# Mutating a minibinder against Clostridium bis(5'-nucleosyl)-tetraphosphatase

The surface covered by this 91-residue minibinder spans a proline-rich loop, a hydrophobic patch on the adjoining strands, and nearby loops bearing tyrosine and histidine. It belongs to the asymmetrical bis(5'-nucleosyl)-tetraphosphatase of Clostridium. All structures and outcomes here are computed predictions, untested by experiment.

Target sequence: MQYEKSCGAVVFINNNSEPQFLIIQQNINTYWGYPKGHIIDGENEEETALREVKEETGLIVQLLSGFKYRIEYKPRPDITKEVIFFLGETKDKDVVIDKTEVQSYQWVNFEDGIQKVTHDVSKELLKEAYKYIKSK

Starting binder: SIRMKVDYEEDDDSVLFRLAIDGIPKDDKIMLKIINELKEILEKYDVDVKSFKLEEDKKGKLKLYMEVKTDDEEVKEKIYDVMGKMQEMMI

Computed backbone of the complex, before any changes:
Amino acid sequence: MQYEKSCGAVVFINNNSEPQFLIIQQNINTYWGYPKGHIIDGENEEETALREVKEETGLIVQLLSGFKYRIEYKPRPDITKEVIFFLGETKDKDVVIDKTEVQSYQWVNFEDGIQKVTHDVSKELLKEAYKYIKSK
Amino acid sequence: SIRMKVDYEEDDDSVLFRLAIDGIPKDDKIMLKIINELKEILEKYDVDVKSFKLEEDKKGKLKLYMEVKTDDEEVKEKIYDVMGKMQEMMI
């Protein structure tokens, strides 16, 4: 039984209780989603998420405690893949994408984000992130 | 939104692969290329194809349903790789 884990974050900037979210478009497809990547030896889940956000977007974020969104799937019966998303606040909107992995980025409000992120999983994740931010 | 369901049913040395994708835009070149990759595997190798239906819905979006079975290890690996790529794209 093999197990693979990736970690990332929904990144937002809070502007008078009106959060804006960072969405990215990966080079390998046209889909809009969030930064993530594989955990490496010696990292925990949060360290991985912070590193991948920084590598792909140049941003340094503070992860909010208590938010963790887990997706699990099996590309084959003997392999389980898990993707963990945290929720990260940044004070800086100056994104520098890693062009080897990311082709585009955009800051969106919640309504525009729901329309623009491509997959149901990404839409549900954004809804949970928004709810969490507003509950604070 | 594109929705995907994947299922693998193992029986001895055989695997029954099920794939359902709904809501594929007709201009999604990357997804269509991967679907063609899958179709080429099924045409090139001896696979028990129980269903492979690529259809257009009323909104002009594409739907794919596939159900195939094989006991060939090389073919199983090829199908797993393609379906794994599809799943990765959804996240």

The binder's first strand and second helix meet the target's Pro75–Arg76–Pro77 loop, while its C-terminal Ile91 rests on the hydrophobic patch. Each candidate is made from, and compared with, the best design so far, called the parent.

## M31I + Y80V

The prediction for M31I + Y80V is far worse binding. In the parent, Tyr80 on the second helix lies against target Arg76 and Pro77, while Met31 on the first only grazes target Tyr31. The candidate cannot be placed reliably on the target. Valine may be too short to replace the ring, though neither mutation is tested alone.

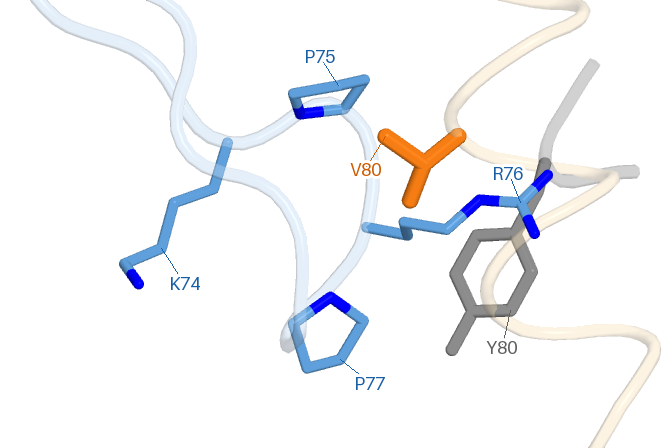
Y80V, laid onto the parent's pose near target Pro75, Arg76 and Pro77, with the old side chain gray, the new one orange and target residues blue. The close-ups each come from a single predicted structure, whose polar contacts are dashed; the text follows the consensus of the predictions, so the two can differ.

## Y8I + E10I

As a variant of the parent, Y8I + E10I is predicted to bind about equally well. On the binder's first strand, Tyr8 hydrogen-bonds to the backbone of target Pro75 and covers Pro75 through Pro77. Ile8 reaches only target Pro77, which Ile10 touches just as Glu10 does. The hydrogen bond seems dispensable here, but without a gain the parent stays.

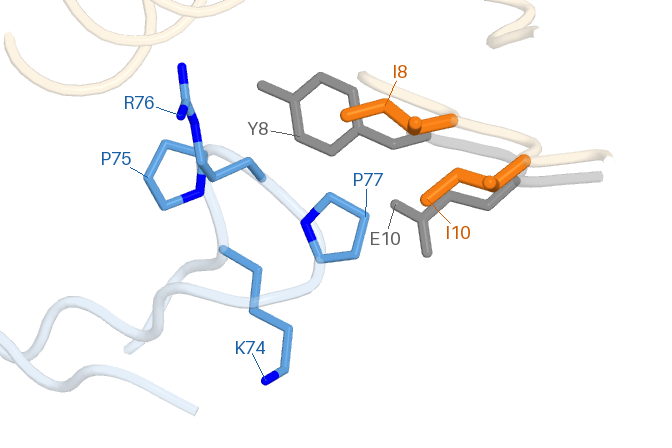
Y8I + E10I beside target Lys74 through Pro77.

## S1P + Y8I + Q87F

Adding S1P + Y8I + Q87F is expected to make binding much weaker. No dependable pose emerges. Proline lacks the hydrogen-bonding capacity of binder Ser1, which bonds to target Asp120, and phenylalanine replaces the flexible Gln87 that rests on target Tyr73. Since Y8I is tolerated alongside E10I, suspicion falls on the other two mutations.

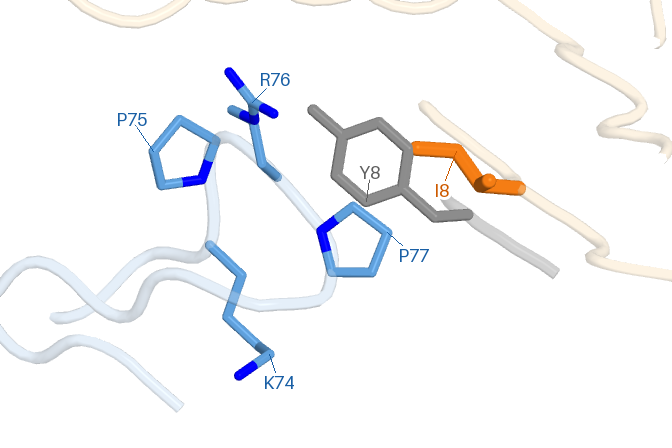
Y8I near target Pro75, Arg76 and Pro77.

## R3E + Y8F

Under R3E + Y8F, the modelled interface becomes neither appreciably stronger nor weaker. Binder Phe8 keeps the ring's packing against the target's proline loop but loses the hydrogen bond. On the same strand, Arg3 only brushes target Asp120, whereas Glu3 presses against it, bringing like charges together. Both mutations appear tolerated, and neither is kept.

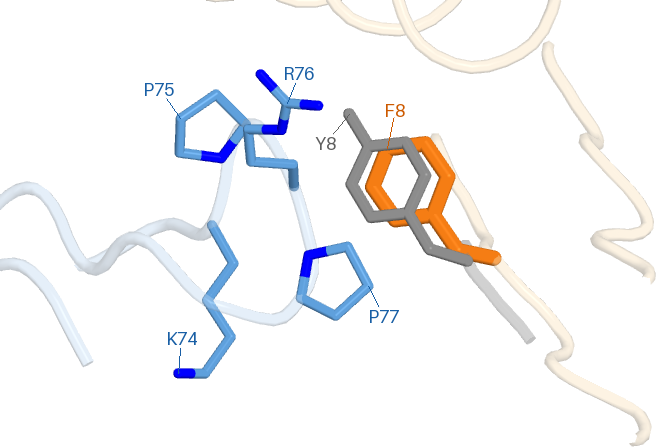
Y8F alongside target Lys74 through Pro77.

## Y80H + M90L

Consider Y80H + M90L: relative to the parent, predicted affinity is lowered. The parent's second helix sets Tyr80 against target Arg76 and Pro77, and Met90 against target His119. A smaller, more polar ring or a branched leucine may fit less well, but the candidate's placement is too uncertain to tell.

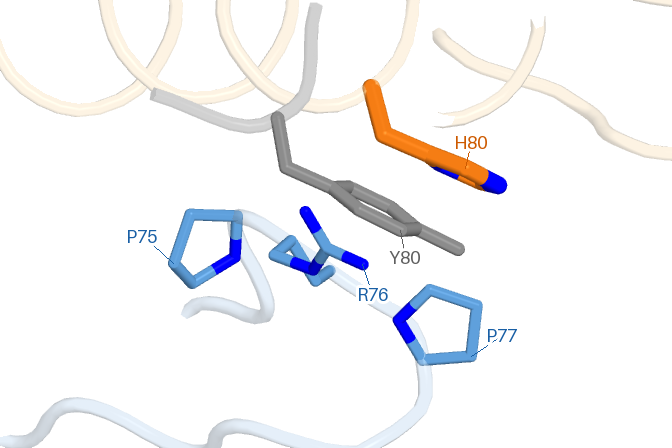
Y80H near target Pro75, Arg76 and Pro77.

## I2N + Q87Y + M89V

For I2N + Q87Y + M89V, the model expects binding to fall. Binder Ile2, in the N-terminal loop, and Met89, on the second helix, both touch target Tyr31, and Met89 also makes a backbone hydrogen bond to target His119. Polar asparagine and short valine could weaken that packing, while Tyr87 adds bulk beside target Tyr73. With no reliable complex, these remain inferences.

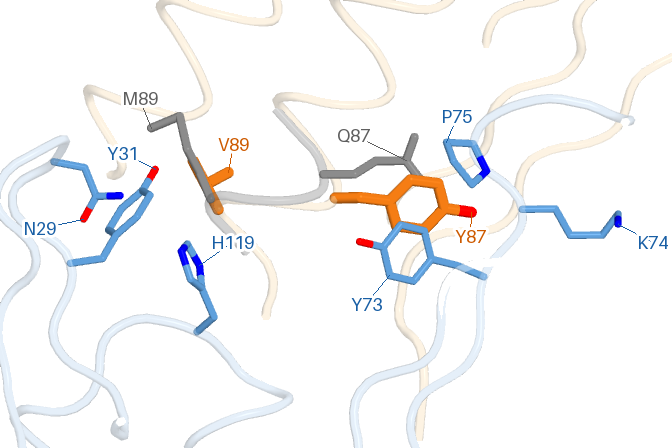
M89V + Q87Y with target Tyr31, Tyr73 and His119.

## R3P + I91V

For R3P + I91V, the computed verdict is little difference. Binder Val91 retains isoleucine's contacts with target Ile71, Tyr73 and Val83 but loses Lys36. Pro3 sits more fully against target Asp120 than Arg3 does, while binder Ile2 and Glu10 lose target Tyr31 and Pro77, respectively. A smaller hydrophobic terminus seems adequate here, and the parent is unchanged.

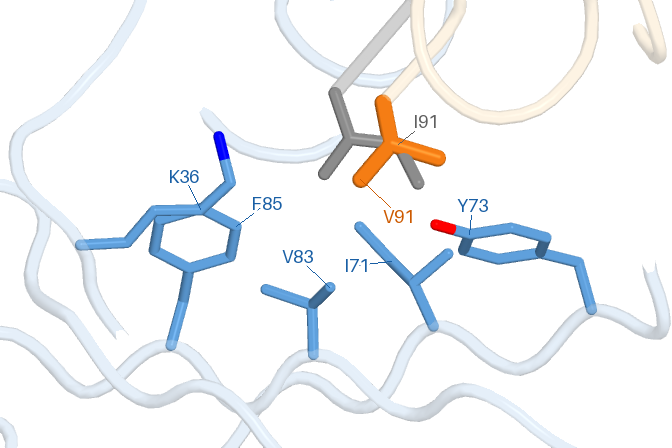
I91V among target Lys36, Ile71, Tyr73 and Val83.

## Q87G + M89I

As a variant of the parent, Q87G + M89I is a weaker binder in the prediction. Its pose is unresolved. Glycine removes the side chain that meets target Tyr73, and isoleucine changes the shape facing target Tyr31. Glycine and beta-branched residues also favor helices less than the residues replaced, so the end of the binder's second helix may loosen.

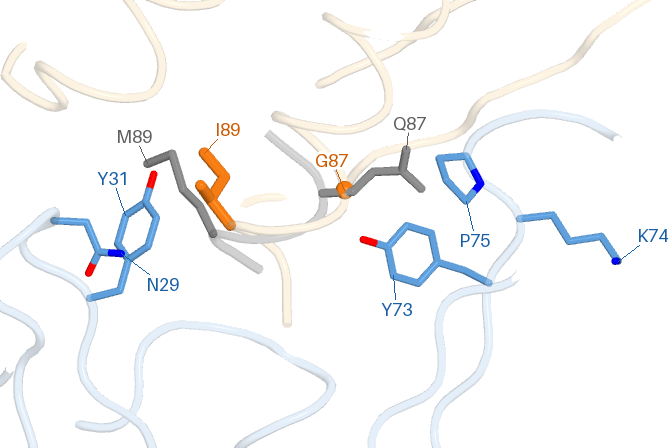
M89I + Q87G near target Asn29, Tyr31 and Tyr73.

## Y8L + I91Y

Adding Y8L + I91Y should leave predicted binding about the same. Binder Tyr91 keeps target Ile71 and Tyr73, trades packing against Lys36 and Val83 for His119 and Val121, and makes a backbone hydrogen bond to Lys36. Leu8 keeps target Arg76 and Pro77 but loses Pro75. Elsewhere, binder Ile2 gains backbone bonds with target Thr118 and Asp120, and binder Met89 loses its bond to target His119. Gains and losses may cancel, and the parent stays.

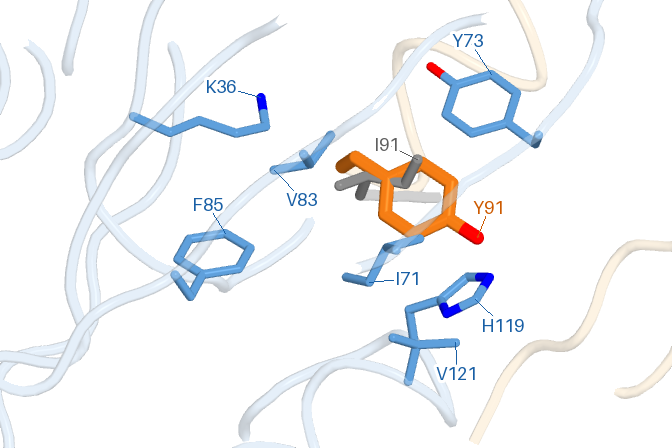
I91Y among target Lys36, Ile71, Tyr73, His119 and Val121.

## Y8Q + I91R

Under Y8Q + I91R, the interface is predicted to become far weaker. No trustworthy pose is found. Glutamine removes the binder's ring from the proline loop, but that position has tolerated other replacements. The likelier cause is arginine, which brings a charge to the target's hydrophobic patch, close to the positive Lys36.

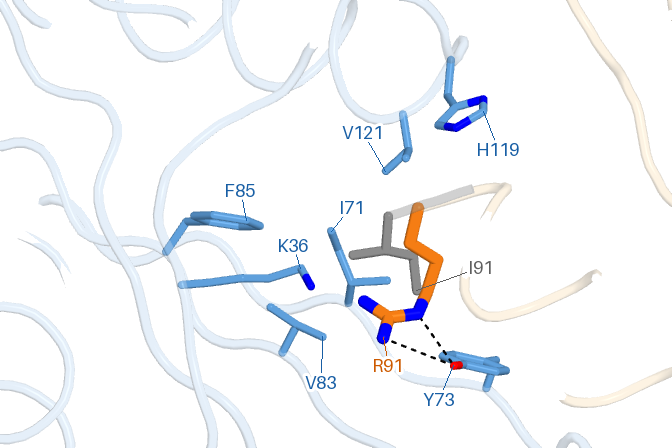
I91R with target Lys36, Ile71, Tyr73 and Val83.

## G84Y + M89L

Consider G84Y + M89L: computed affinity is raised over the parent's. On the binder's second helix, Gly84 scarcely reaches target Pro75, whereas Tyr84 hydrogen-bonds to target Glu4 and nestles against Glu4, Pro75, Arg76 and Ile79. Leu89 preserves methionine's contacts. Binder Gln87 now touches target Pro75, and Ile91 gains a backbone bond to target Lys36, although binder Glu88 comes near the like-charged Glu4. Filling empty space with a ring plausibly explains the gain, but the mutations are not separated. Both carry forward.

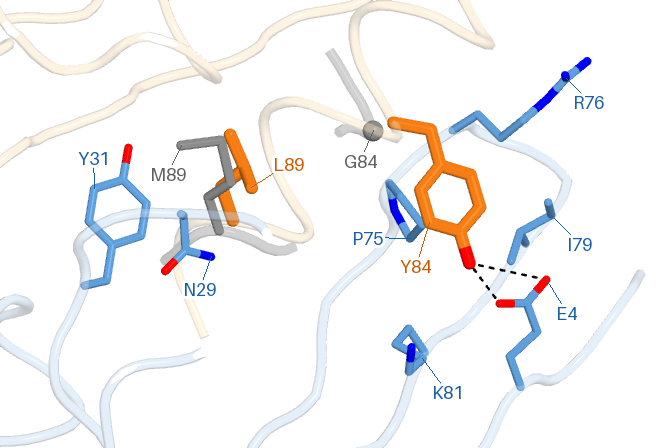
G84Y + M89L with target Glu4, Tyr31, Pro75, Arg76 and Ile79.

## I2M + I30V

For I2M + I30V, the model expects binding to rise. Binder Met2 touches target Tyr31, as Ile2 does. On the first helix, Ile30 meets target Ile28 and Asn29, while Val30 meets only Asn29. These contacts do not explain the improvement. The candidate becomes the parent.

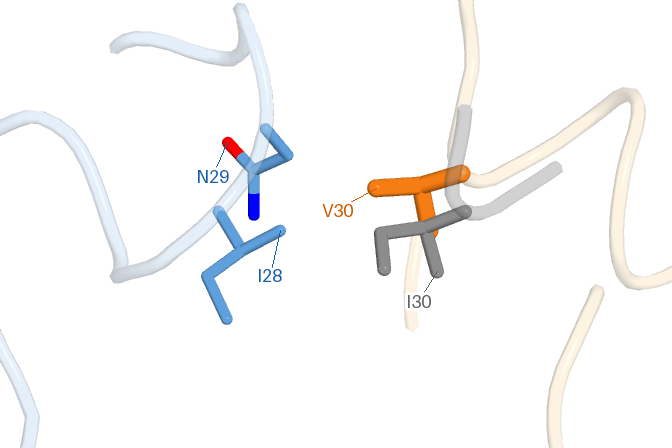
I30V beside target Ile28 and Asn29.

## Y8H + G23N + K61N

The predicted call on Y8H + G23N + K61N is worse binding. Of tyrosine's contacts with the target loop, binder His8 keeps only Pro77, and binder Gln87 loses a hydrogen bond that the parent makes to the backbone of target Pro75. Binder positions 23, in a loop, and 61, on the fourth strand, have no lasting target contact before or after. Ile8 sheds similar contacts without penalty, so the additional loss at Gln87 may matter.

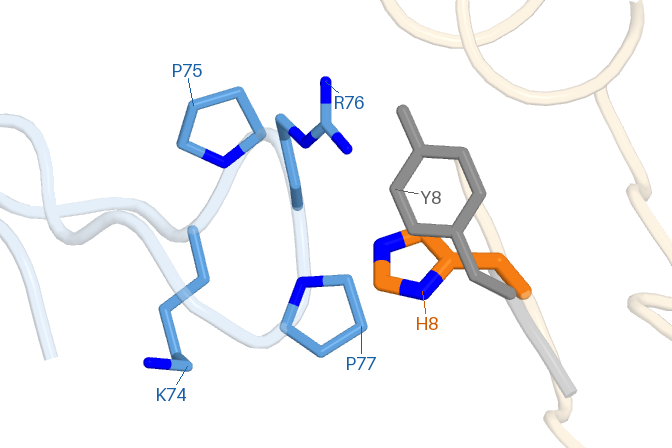
Y8H next to target Lys74 through Pro77.

## S1Y + Y80D + Y84E

As a variant of the parent, S1Y + Y80D + Y84E is modelled as a far weaker binder. It has no convincing pose. The binder loses the rings of Tyr80 and Tyr84 from the proline loop, along with the serine that bonds to target Asp120. Glu84 may also repel target Glu4, the tyrosine's hydrogen-bond partner.

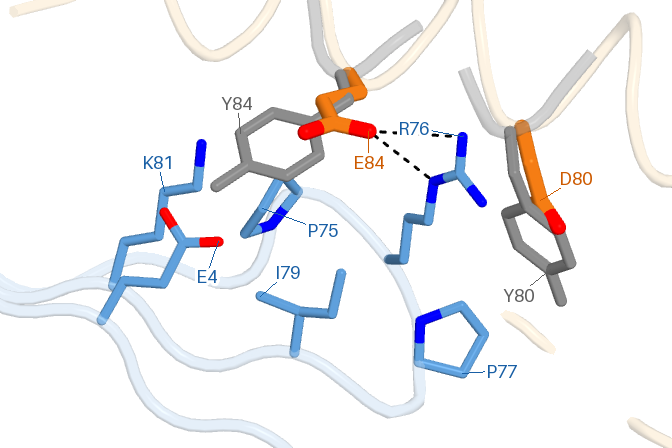
Y84E + Y80D with target Glu4, Pro75, Arg76 and Pro77.

## G23N + I34G + D57T

Adding G23N + I34G + D57T is expected to make binding tighter. These binder positions lie in a loop, the first helix and the third strand, respectively, and none keeps contact with the target before or after. Contacts offer no explanation, though an effect on the binder's fold is possible. All three carry forward.

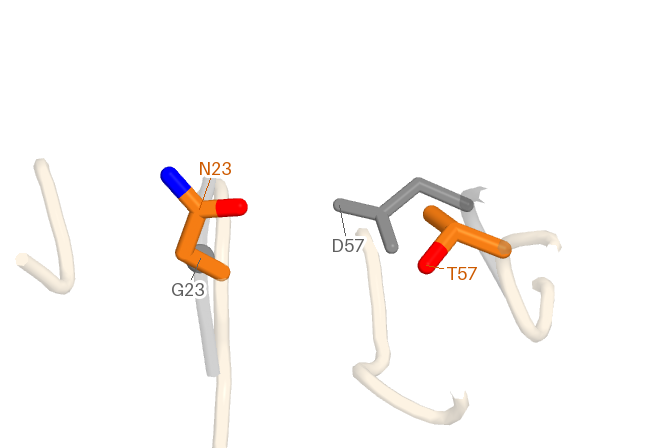
G23N + D57T, with no target residue near enough to draw.

## Q87H + I91V

Under Q87H + I91V, the computed interface becomes much weaker. Binder Gln87 rests on target Pro75 and hydrogen-bonds to its backbone, whereas His87 touches target Tyr73 instead. Binder Val91 keeps target Tyr73 and Val83 but loses Ile71. The earlier tolerance of I91V points toward histidine as the cause, although valine may cost more in this parent. Neither is kept.

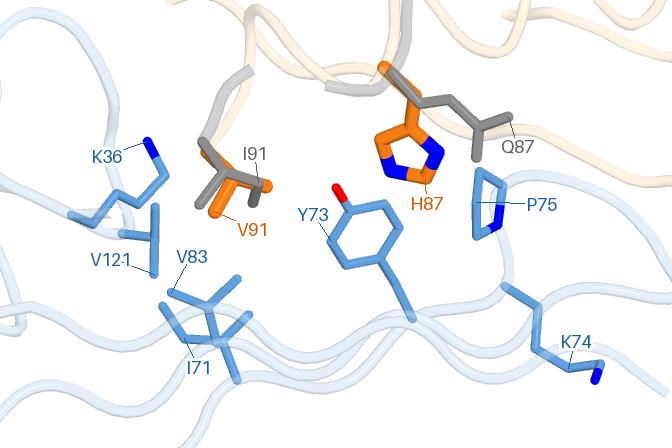
I91V + Q87H with target Ile71, Tyr73, Pro75 and Val83.

## I2M + G23N + I30V + I34G + D57T + G84Y + M89L

The best design carries these seven mutations. Its interface is confidently modelled, and it is predicted to bind far better than the starting binder.

Final binder: SMRMKVDYEEDDDSVLFRLAIDNIPKDDKVMLKGINELKEILEKYDVDVKSFKLEETKKGKLKLYMEVKTDDEEVKEKIYDVMYKMQELMI

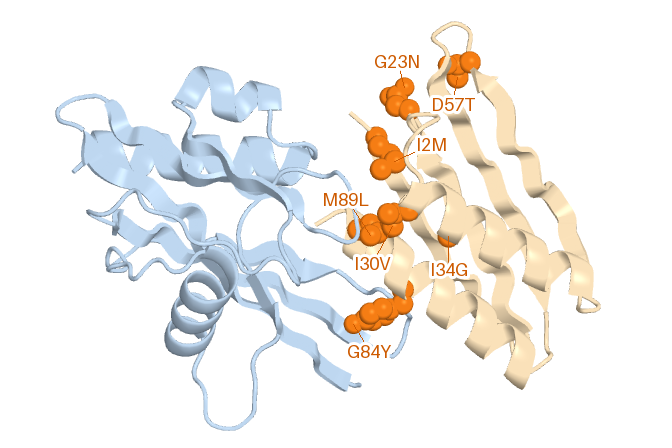
The final complex, with the target pale blue, the binder pale orange and side chains that differ from the start as orange spheres.

## What the predictions favor

At the target's Pro75–Pro77 loop, the predictions favor aromatic packing from binder Tyr80 and Tyr84, the latter also hydrogen-bonding to target Glu4. Binder Gln87 bonds to the loop's backbone. Acidic side chains complete this region: binder Glu77 and Asp81 form salt bridges with target Arg76, and Glu88 with target Lys81.

The target's Ile71, Tyr73 and Val83 patch suits a hydrophobic residue at binder position 91. Target Tyr31 takes packing from binder Met2 and Leu89 and a hydrogen bond from Asp28. Binder Met90 rests on target His119, while binder Ser1 and Arg3 supply polar partners for target Asp120. Binder position 8 is more permissive, accepting phenylalanine, leucine or isoleucine in variants of the starting design.

The predictions disfavor candidates that replace binder Tyr80 or Gln87, or that put glutamate at 84, a beta-branched residue at 89 or arginine at 91. Each of these cautions is inferred from mutations made in combination.